Client: The target is an archaeal CRM domain-containing protein, with this sequence: MMKAPLHIIKYAKNRDLLVSLRIGKEGVTDSLIKELDAQLRSKNIIKLKANKQILASSEQRNTVFLDLANSTNSSLIFQRGNVAVYWRPK

The starting nanobody, numbered sequentially along its chain, is: QVQLQESGGGLVQAGGSLRLSCAASGSIADAKLMTWYRQAPGKQREWVATMISDGRTRYASSVEGRFTLSRDNAKNTVYLQMNSLKPEDTAVYYCNLLDSFPPYWGQGTQVTVSS

Predicted complex (target, then binder):
Amino acid sequence: MMKAPLHIIKYAKNRDLLVSLRIGKEGVTDSLIKELDAQLRSKNIIKLKANKQILASSEQRNTVFLDLANSTNSSLIFQRGNVAVYWRPK
Amino acid sequence: QVQLQESGGGLVQAGGSLRLSCAASGSIADAKLMTWYRQAPGKQREWVATMISDGRTRYASSVEGRFTLSRDNAKNTVYLQMNSLKPEDTAVYYCNLLDSFPPYWGQGTQVTVSS
Repeated sequence: MMKAPLHIIKYAKNRDLLVSLRIGKEGVTDSLIKELDAQLRSKNIIKLKANKQILASSEQRNTVFLDLANSTNSSLIFQRGNVAVYWRPK
Repeated sequence: QVQLQESGGGLVQAGGSLRLSCAASGSIADAKLMTWYRQAPGKQREWVATMISDGRTRYASSVEGRFTLSRDNAKNTVYLQMNSLKPEDTAVYYCNLLDSFPPYWGQGTQVTVSS
């Protein structure tokens, strides 16, 4: 797994980075994984948010967010609460 | 609710092999992701390998080439074949199965690799 450069990590925490993908009440689906992968192909940095109360515990959130990174060959470079940021170099 | 039971851990000398099993109490045919993690004492849990629903596999760089995932849907079991084991592979190994909702975890199986 490649470590993100410092400027990428800083951008991942930037408020201007918009959420482009959400986990809704249907949970993690094949189409969600496919869409994350497609967005990562188009953009190197993707911000994802789980809707409130979909993932009840901190352990569940961290596990699901990490599983999504690994399934899309990307790095989970930032996580806070229900928000995750993924990075995949070209 | 699906329950997971890891097995196949044990003590092995460096260079040896083990096959871990993760047996599910229900069907794994619709699982989105099936993942192995490991945790050594005093360290954070570390990703090892993931199988995606379409059959693709991914591995951490520290294990790639040495570890192989497979599954048997008829037995509702995921396997981790671990070859060329190193002392650094010593850990409790956990399987994780992600269906449509929050993931299910097993209790773990201890792997100890002596030098």

Consultant: All structures and binding outcomes here are predictions from modeled interfaces, not measurements.

Client: Is the binder change L33T predicted to be an upgrade or a downgrade?

Consultant: A predicted downgrade. In CDR1, L33 packs against the target's I33, D67 and S71, while the mutant has no reliable docked structure. Threonine is smaller and more polar, so it probably fills this partly hydrophobic site less well. The starting design remains the running best.

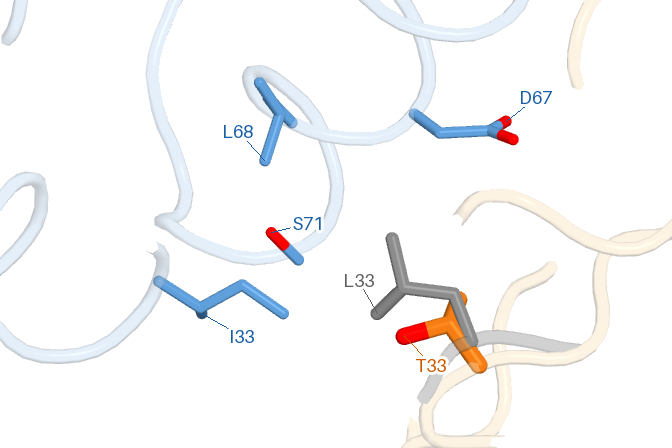
L33T overlaid on the earlier pose, with the old side chain gray, the new one orange, and target I33, D67, L68 and S71 blue. The close-ups each come from a single predicted structure, whose polar contacts are dashed; the text counts only contacts that most of the models share.

Client: What is the expected binding outcome of L33I?

Consultant: Probably much improved binding. Isoleucine keeps leucine's contacts and also reaches target L68. Elsewhere, binder T35 gains a hydrogen bond to target D67, and binder R58 packs against target N70 and hydrogen-bonds to N73. Branching nearer the backbone, with no loss of hydrophobic bulk, seems to seat this face better. This becomes the running best.

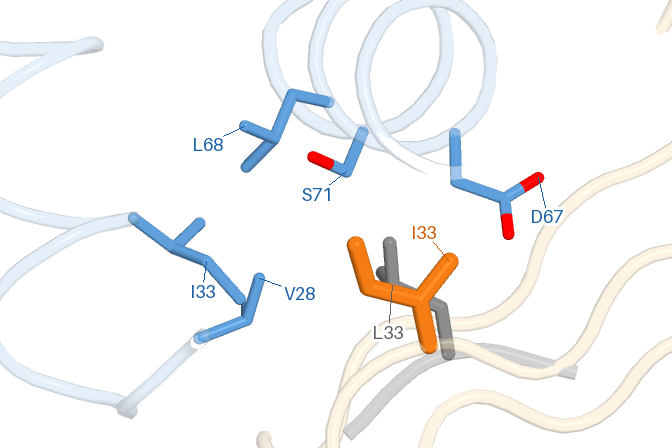
L33I with target V28, I33, D67, L68 and S71.

Client: Does T50Y increase predicted binding, decrease it or leave it unchanged?

Consultant: It decreases it sharply. T50 in CDR2 rests against target N70 and S71, and with tyrosine the complex cannot be modeled with confidence. A large ring probably has no room so close to the target's helix.

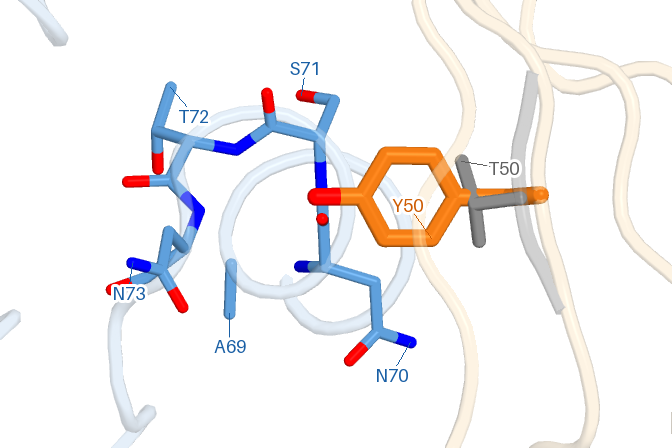
T50Y overlaid on the earlier pose, near target N70, S71 and N73.

Client: Is N96H an upgrade or a downgrade?

Consultant: A predicted downgrade. N96 in CDR3 only grazes target T63 and D67. Histidine packs against T63 and hydrogen-bonds to D67, but binder P103 loses its own contact with T63. The ring may gain its contacts at a neighbor's expense, so N96 stays.

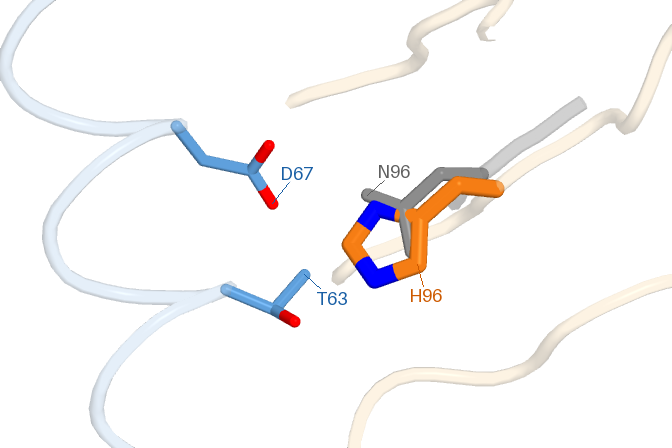
N96H with target T63 and D67.

Client: What should we expect from F101L?

Consultant: Probably about the same binding. F101 in CDR3 covers target I23, G27, I54 and L55. Leucine keeps all but I23, and binder S100 loses its hydrogen bond to the backbone of target E26. This hydrophobic patch apparently does not require an aromatic ring. The running best is unchanged.

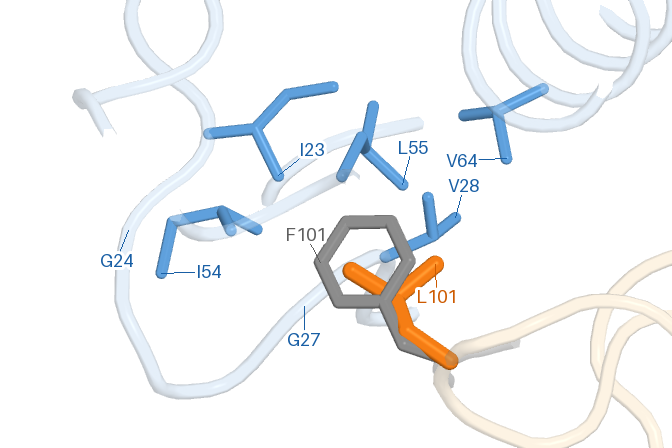
F101L with target I23, G27, I54 and L55.

Client: How would you classify binding with I52P/S53D/S100R?

Consultant: Greatly decreased in the prediction, with no dependable binding geometry. Beforehand, binder I52 packs on target S71, while binder S53 and S100 hydrogen-bond to target D30 and the E26 backbone, respectively. Proline could distort CDR2, aspartate could repel D30, and arginine adds bulk, but their effects cannot be separated.

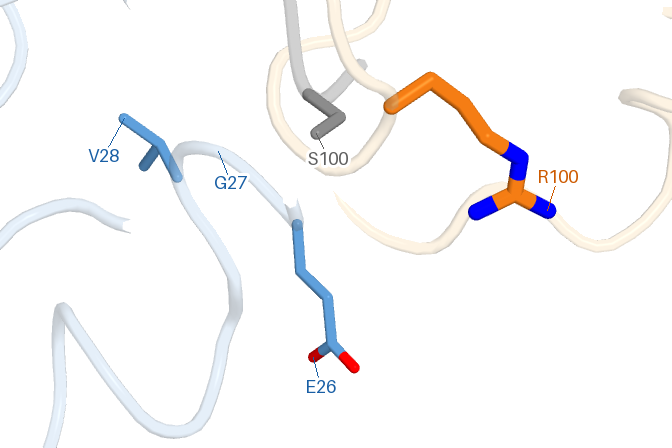
S100R with target E26, G27 and V28.

Client: Is T50Q an upgrade or a downgrade?

Consultant: A large predicted downgrade. Threonine's packing on target N70 and S71 gives way to an uncertain pose. Flexible glutamine fares poorly just as rigid tyrosine does, which suggests that this spot needs a short side chain.

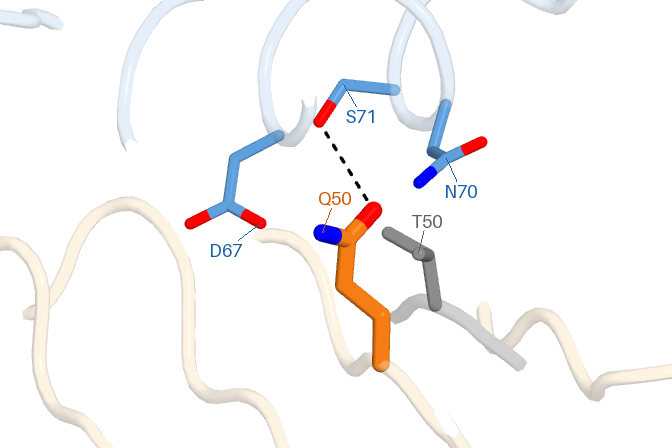
T50Q with target D67, N70 and S71.

Client: What is the expected outcome of L98V?

Consultant: Probably much diminished binding. L98 in CDR3 spans target V28 and V64, linking a loop and a helix, and the mutant yields no convincing complex. Valine is also hydrophobic, but its shorter shape may not fit between the two.

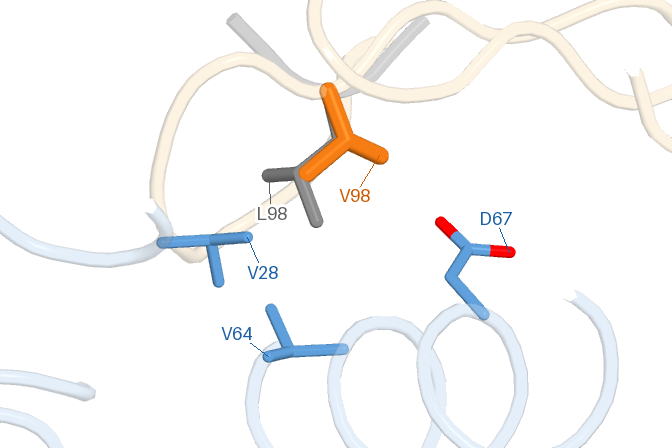
L98V overlaid on the earlier pose, near target V28, V64 and D67.

Client: Does F101V increase binding, decrease it or leave it unchanged?

Consultant: It increases predicted binding. Like leucine, valine keeps target G27, I54 and L55 and gives up I23. Binder R58 also loses its contacts with target N70 and its hydrogen bond to N73. These losses do not explain the gain, though a compact side chain may let CDR3 settle more easily. The running best now carries L33I/F101V.

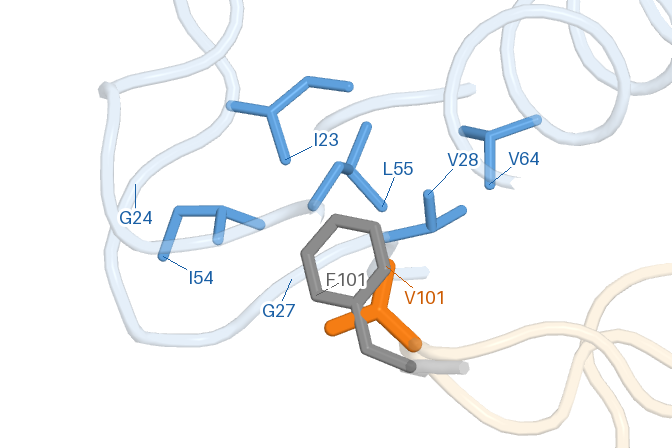
F101V with target I23, G27, I54 and L55.

Client: Is P102N an upgrade or a downgrade?

Consultant: A large downgrade in the prediction. P102 in CDR3 packs against target Q60, and the mutant has no well-defined placement. Proline restricts the backbone, so in this version of the binder it may help hold the loop in shape.

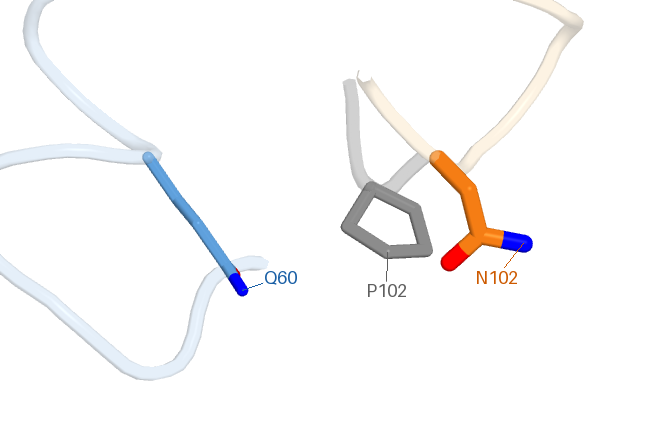
P102N overlaid on the earlier pose, near target Q60.

Client: What outcome do you expect for L98M?

Consultant: Probably far weaker binding. Leucine's contacts with target V28 and V64 give way to an unreliable model. Methionine has similar bulk but is unbranched and more flexible. Taken with valine, this suggests the site selects for leucine's shape as well as its hydrophobicity.

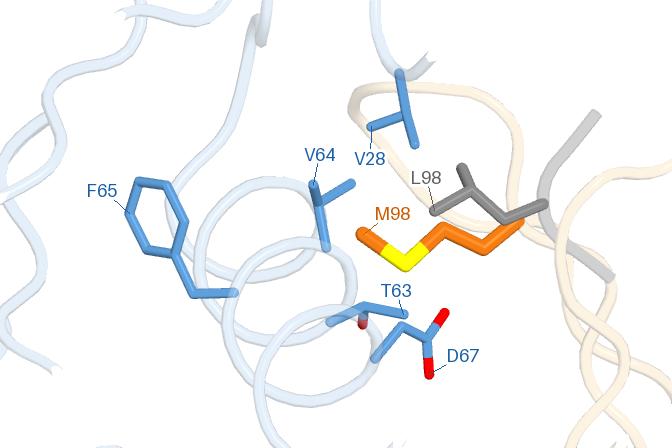
L98M overlaid on the earlier pose, near target V28, V64 and D67.

Client: How would you classify I33V/V101L/P103T?

Consultant: Predicted binding is greatly decreased, and the docking is uncertain. The changes shorten binder I33 beside target I33 and L68, enlarge binder V101 beside target I54 and L55, and remove a proline lying on target Q60, T63 and V64. Leucine at 101 was tolerated earlier, making the other two likelier suspects, but neither is isolated.

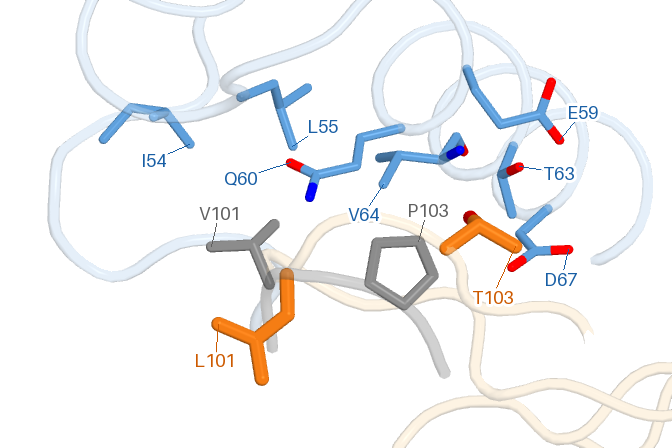
V101L/P103T overlaid on the earlier pose, near target I54, L55, Q60, T63 and V64.

Client: Is I52T/S53T/P103D an upgrade or a downgrade?

Consultant: A large predicted downgrade, with no trustworthy pose. Binder I52 loses hydrophobic bulk beside target S71, and binder 53 keeps a hydroxyl but gains a branch beside target D30. Aspartate at 103 brings charge to the site by target Q60, T63 and V64, where burying it could be costly. Any of these may contribute.

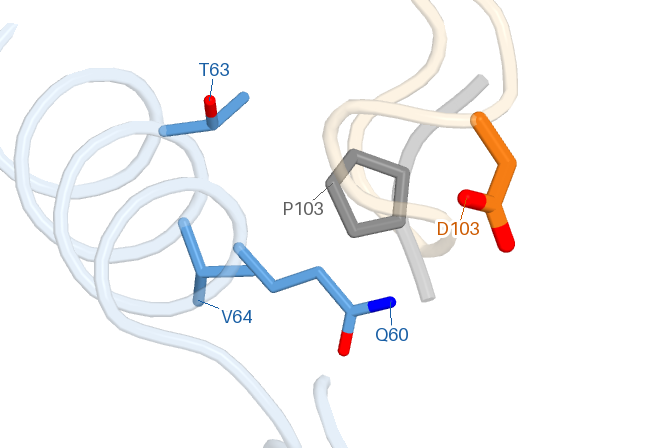
P103D overlaid on the earlier pose, near target Q60, T63 and V64.

Client: What is the expected outcome of K32N/N96Y/L98I?

Consultant: Probably much diminished binding, with no settled arrangement on the target. K32 in CDR1 lies along target V28, T29 and D30, and asparagine has neither its reach nor its charge. Tyrosine could crowd target T63 and D67, while isoleucine shifts the branch facing target V28 and V64. This fits the earlier sensitivity at 96 and 98 without singling out either.

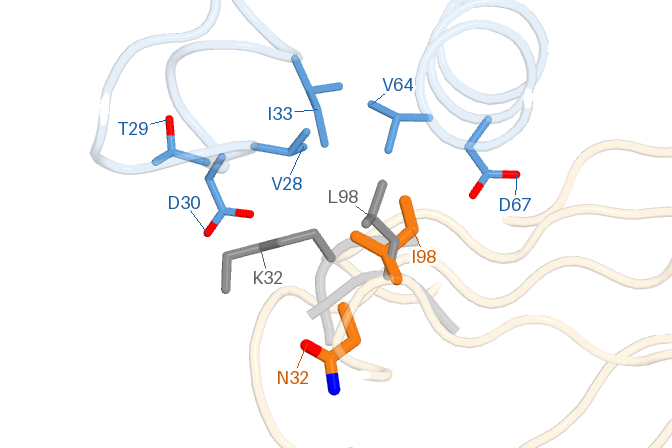
K32N/L98I overlaid on the earlier pose, near target V28, T29, D30 and V64.

Client: Does R58K increase binding, decrease it or leave it unchanged?

Consultant: It decreases predicted binding. R58 in CDR2 hydrogen-bonds to the backbone of target S71 and packs on N73. Lysine touches both but loses the bond. Since the positive charge is retained, hydrogen-bond geometry seems to matter more here.

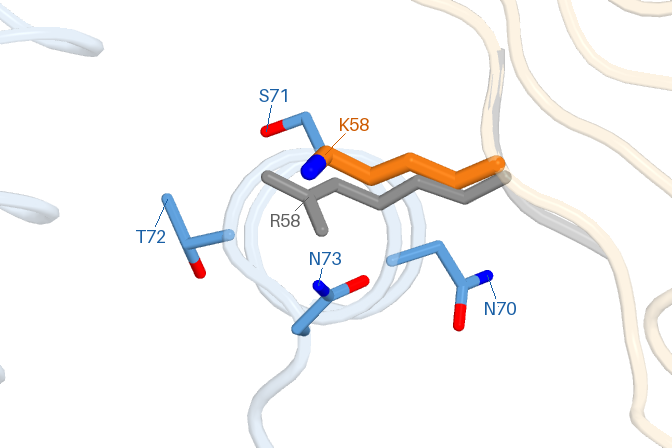
R58K with target N70, S71, T72 and N73.

Client: Is I33L/R58I/V101Y an upgrade or a downgrade?

Consultant: A large predicted downgrade, and the complex is poorly defined. Binder 33 reverts to the leucine that missed target L68, isoleucine at 58 has no side-chain donor for the target's S71 backbone, and a ring returns beside target I54 and L55. Each runs against an earlier result, though their shares are unknown.

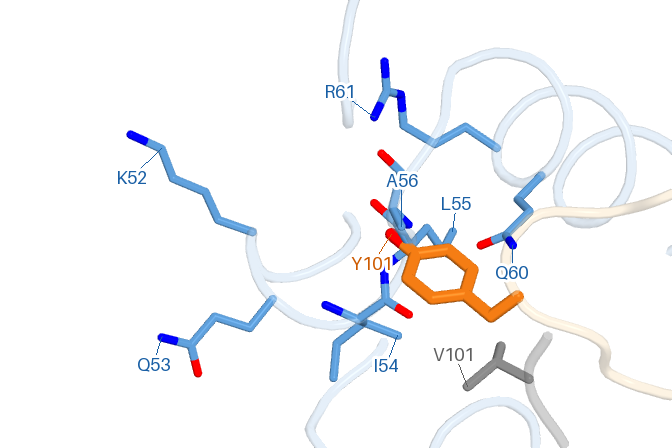
V101Y overlaid on the earlier pose, near target I54, L55 and Q60.

Client: What should we expect from S100G?

Consultant: Probably little change in binding. This CDR3 position trades its hydrogen bond to the target's E26 backbone for a backbone-to-backbone bond with V28. Binder R58 gains a bond to the target's N70 backbone, while binder P102 loses target Q60. The exchanges appear to balance, and the running best keeps serine.

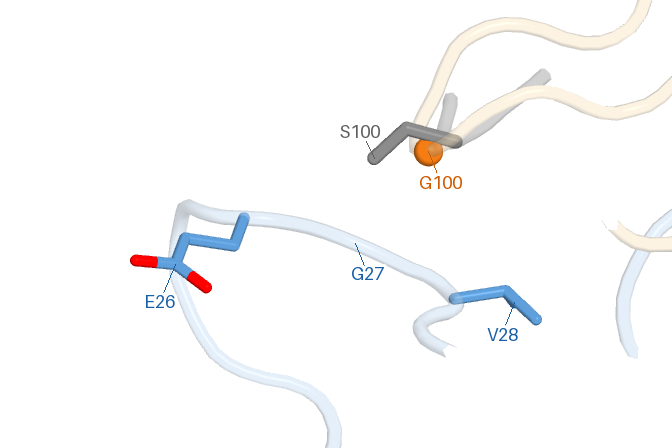
S100G with target E26, G27 and V28.

Client: How would you classify I52L/R58N/S100V?

Consultant: Predicted binding is greatly decreased, with no credible docking. Leucine reshapes the side chain on target S71, asparagine shortens the donor to that residue's backbone, and valine replaces the small polar residue bonded to target E26. The mutant cannot tell us which is responsible.

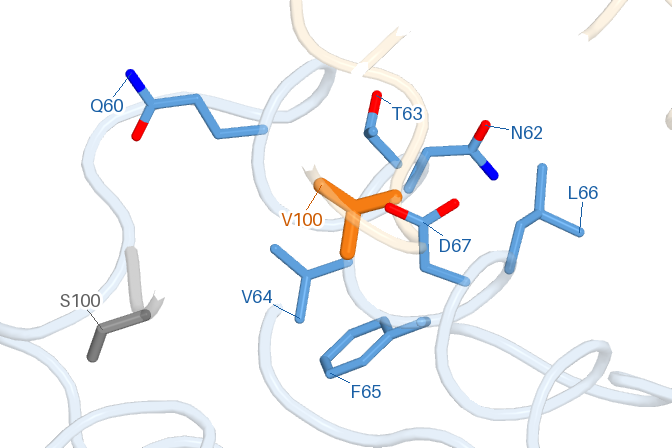
S100V overlaid on the earlier pose, with target Q60, T63, V64 and D67.

Client: Is S53N/R58N/P102N an upgrade or a downgrade?

Consultant: A predicted upgrade, and the new running best. Binder N58 hydrogen-bonds to the backbones of both target N70 and S71 and still packs on N73, while binder V101 gains a backbone hydrogen bond to target Q60. Binder N53 and N102 now only brush target D30 and Q60, respectively. Also lost are binder K32's packing on target D30 and the bonds from binder T35 and S100 to target D67 and E26.

P102N alone was strongly unfavorable, and R58N was part of an unfavorable mutant, so context evidently matters. The loops may settle differently with all three changes, and none can take the credit alone.

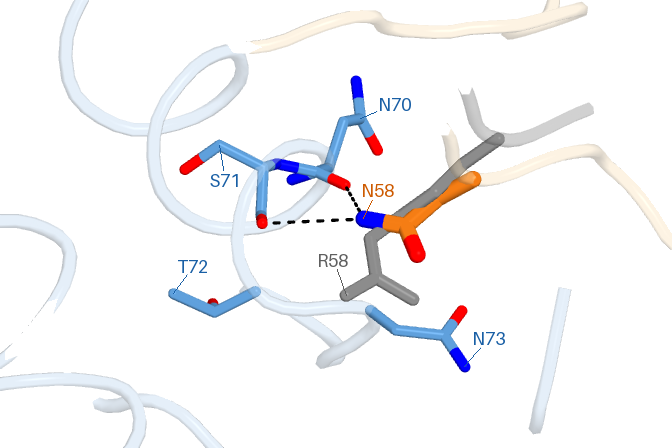
R58N with target N70, S71, T72 and N73.

Client: Which design is best overall?

Consultant: The one carrying L33I/S53N/R58N/F101V/P102N, with a confidently modeled interface and far better predicted binding than the start: QVQLQESGGGLVQAGGSLRLSCAASGSIADAKIMTWYRQAPGKQREWVATMINDGRTNYASSVEGRFTLSRDNAKNTVYLQMNSLKPEDTAVYYCNLLDSVNPYWGQGTQVTVSS

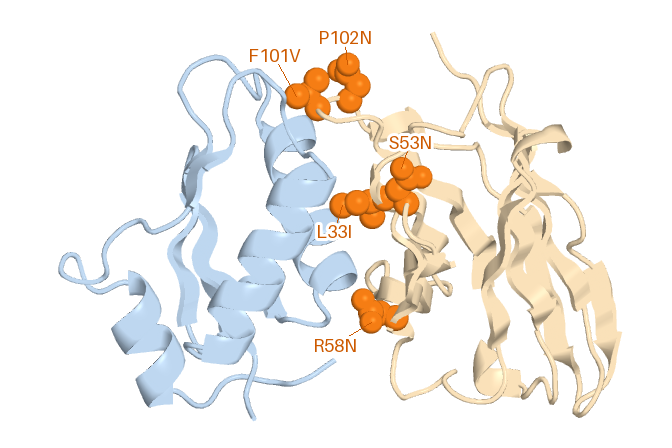
The whole final complex, with the target pale blue, the binder pale orange and the side chains that differ from the start as orange spheres.

Client: What does this target want from a binder?

Consultant: The predictions favor closely fitted aliphatic side chains: isoleucine at binder 33 against target I33, D67, L68 and S71, leucine at 98 across target V28 and V64, and compact valine at 101 on target L55. Around target N70 and S71, they favor short threonine at binder 50 and a well-placed hydrogen-bond donor at 58, with asparagine suiting the final combination. Binder 100 can be serine or glycine, bonding to the backbone of the target's loop.

The best model also retains binder K32 on target V28 and T29, I52 on target I33 and S71, and P103 on target Q60 and T63. Framework residues Y37, W47 and W105, never varied, line the target's helix from T63 to N70.

The predictions argue against extra bulk at binder 50 or 96, threonine at 33, lysine at 58, reshaping L98, and introducing P102N on its own. Overall, they favor fit over simply adding contacts.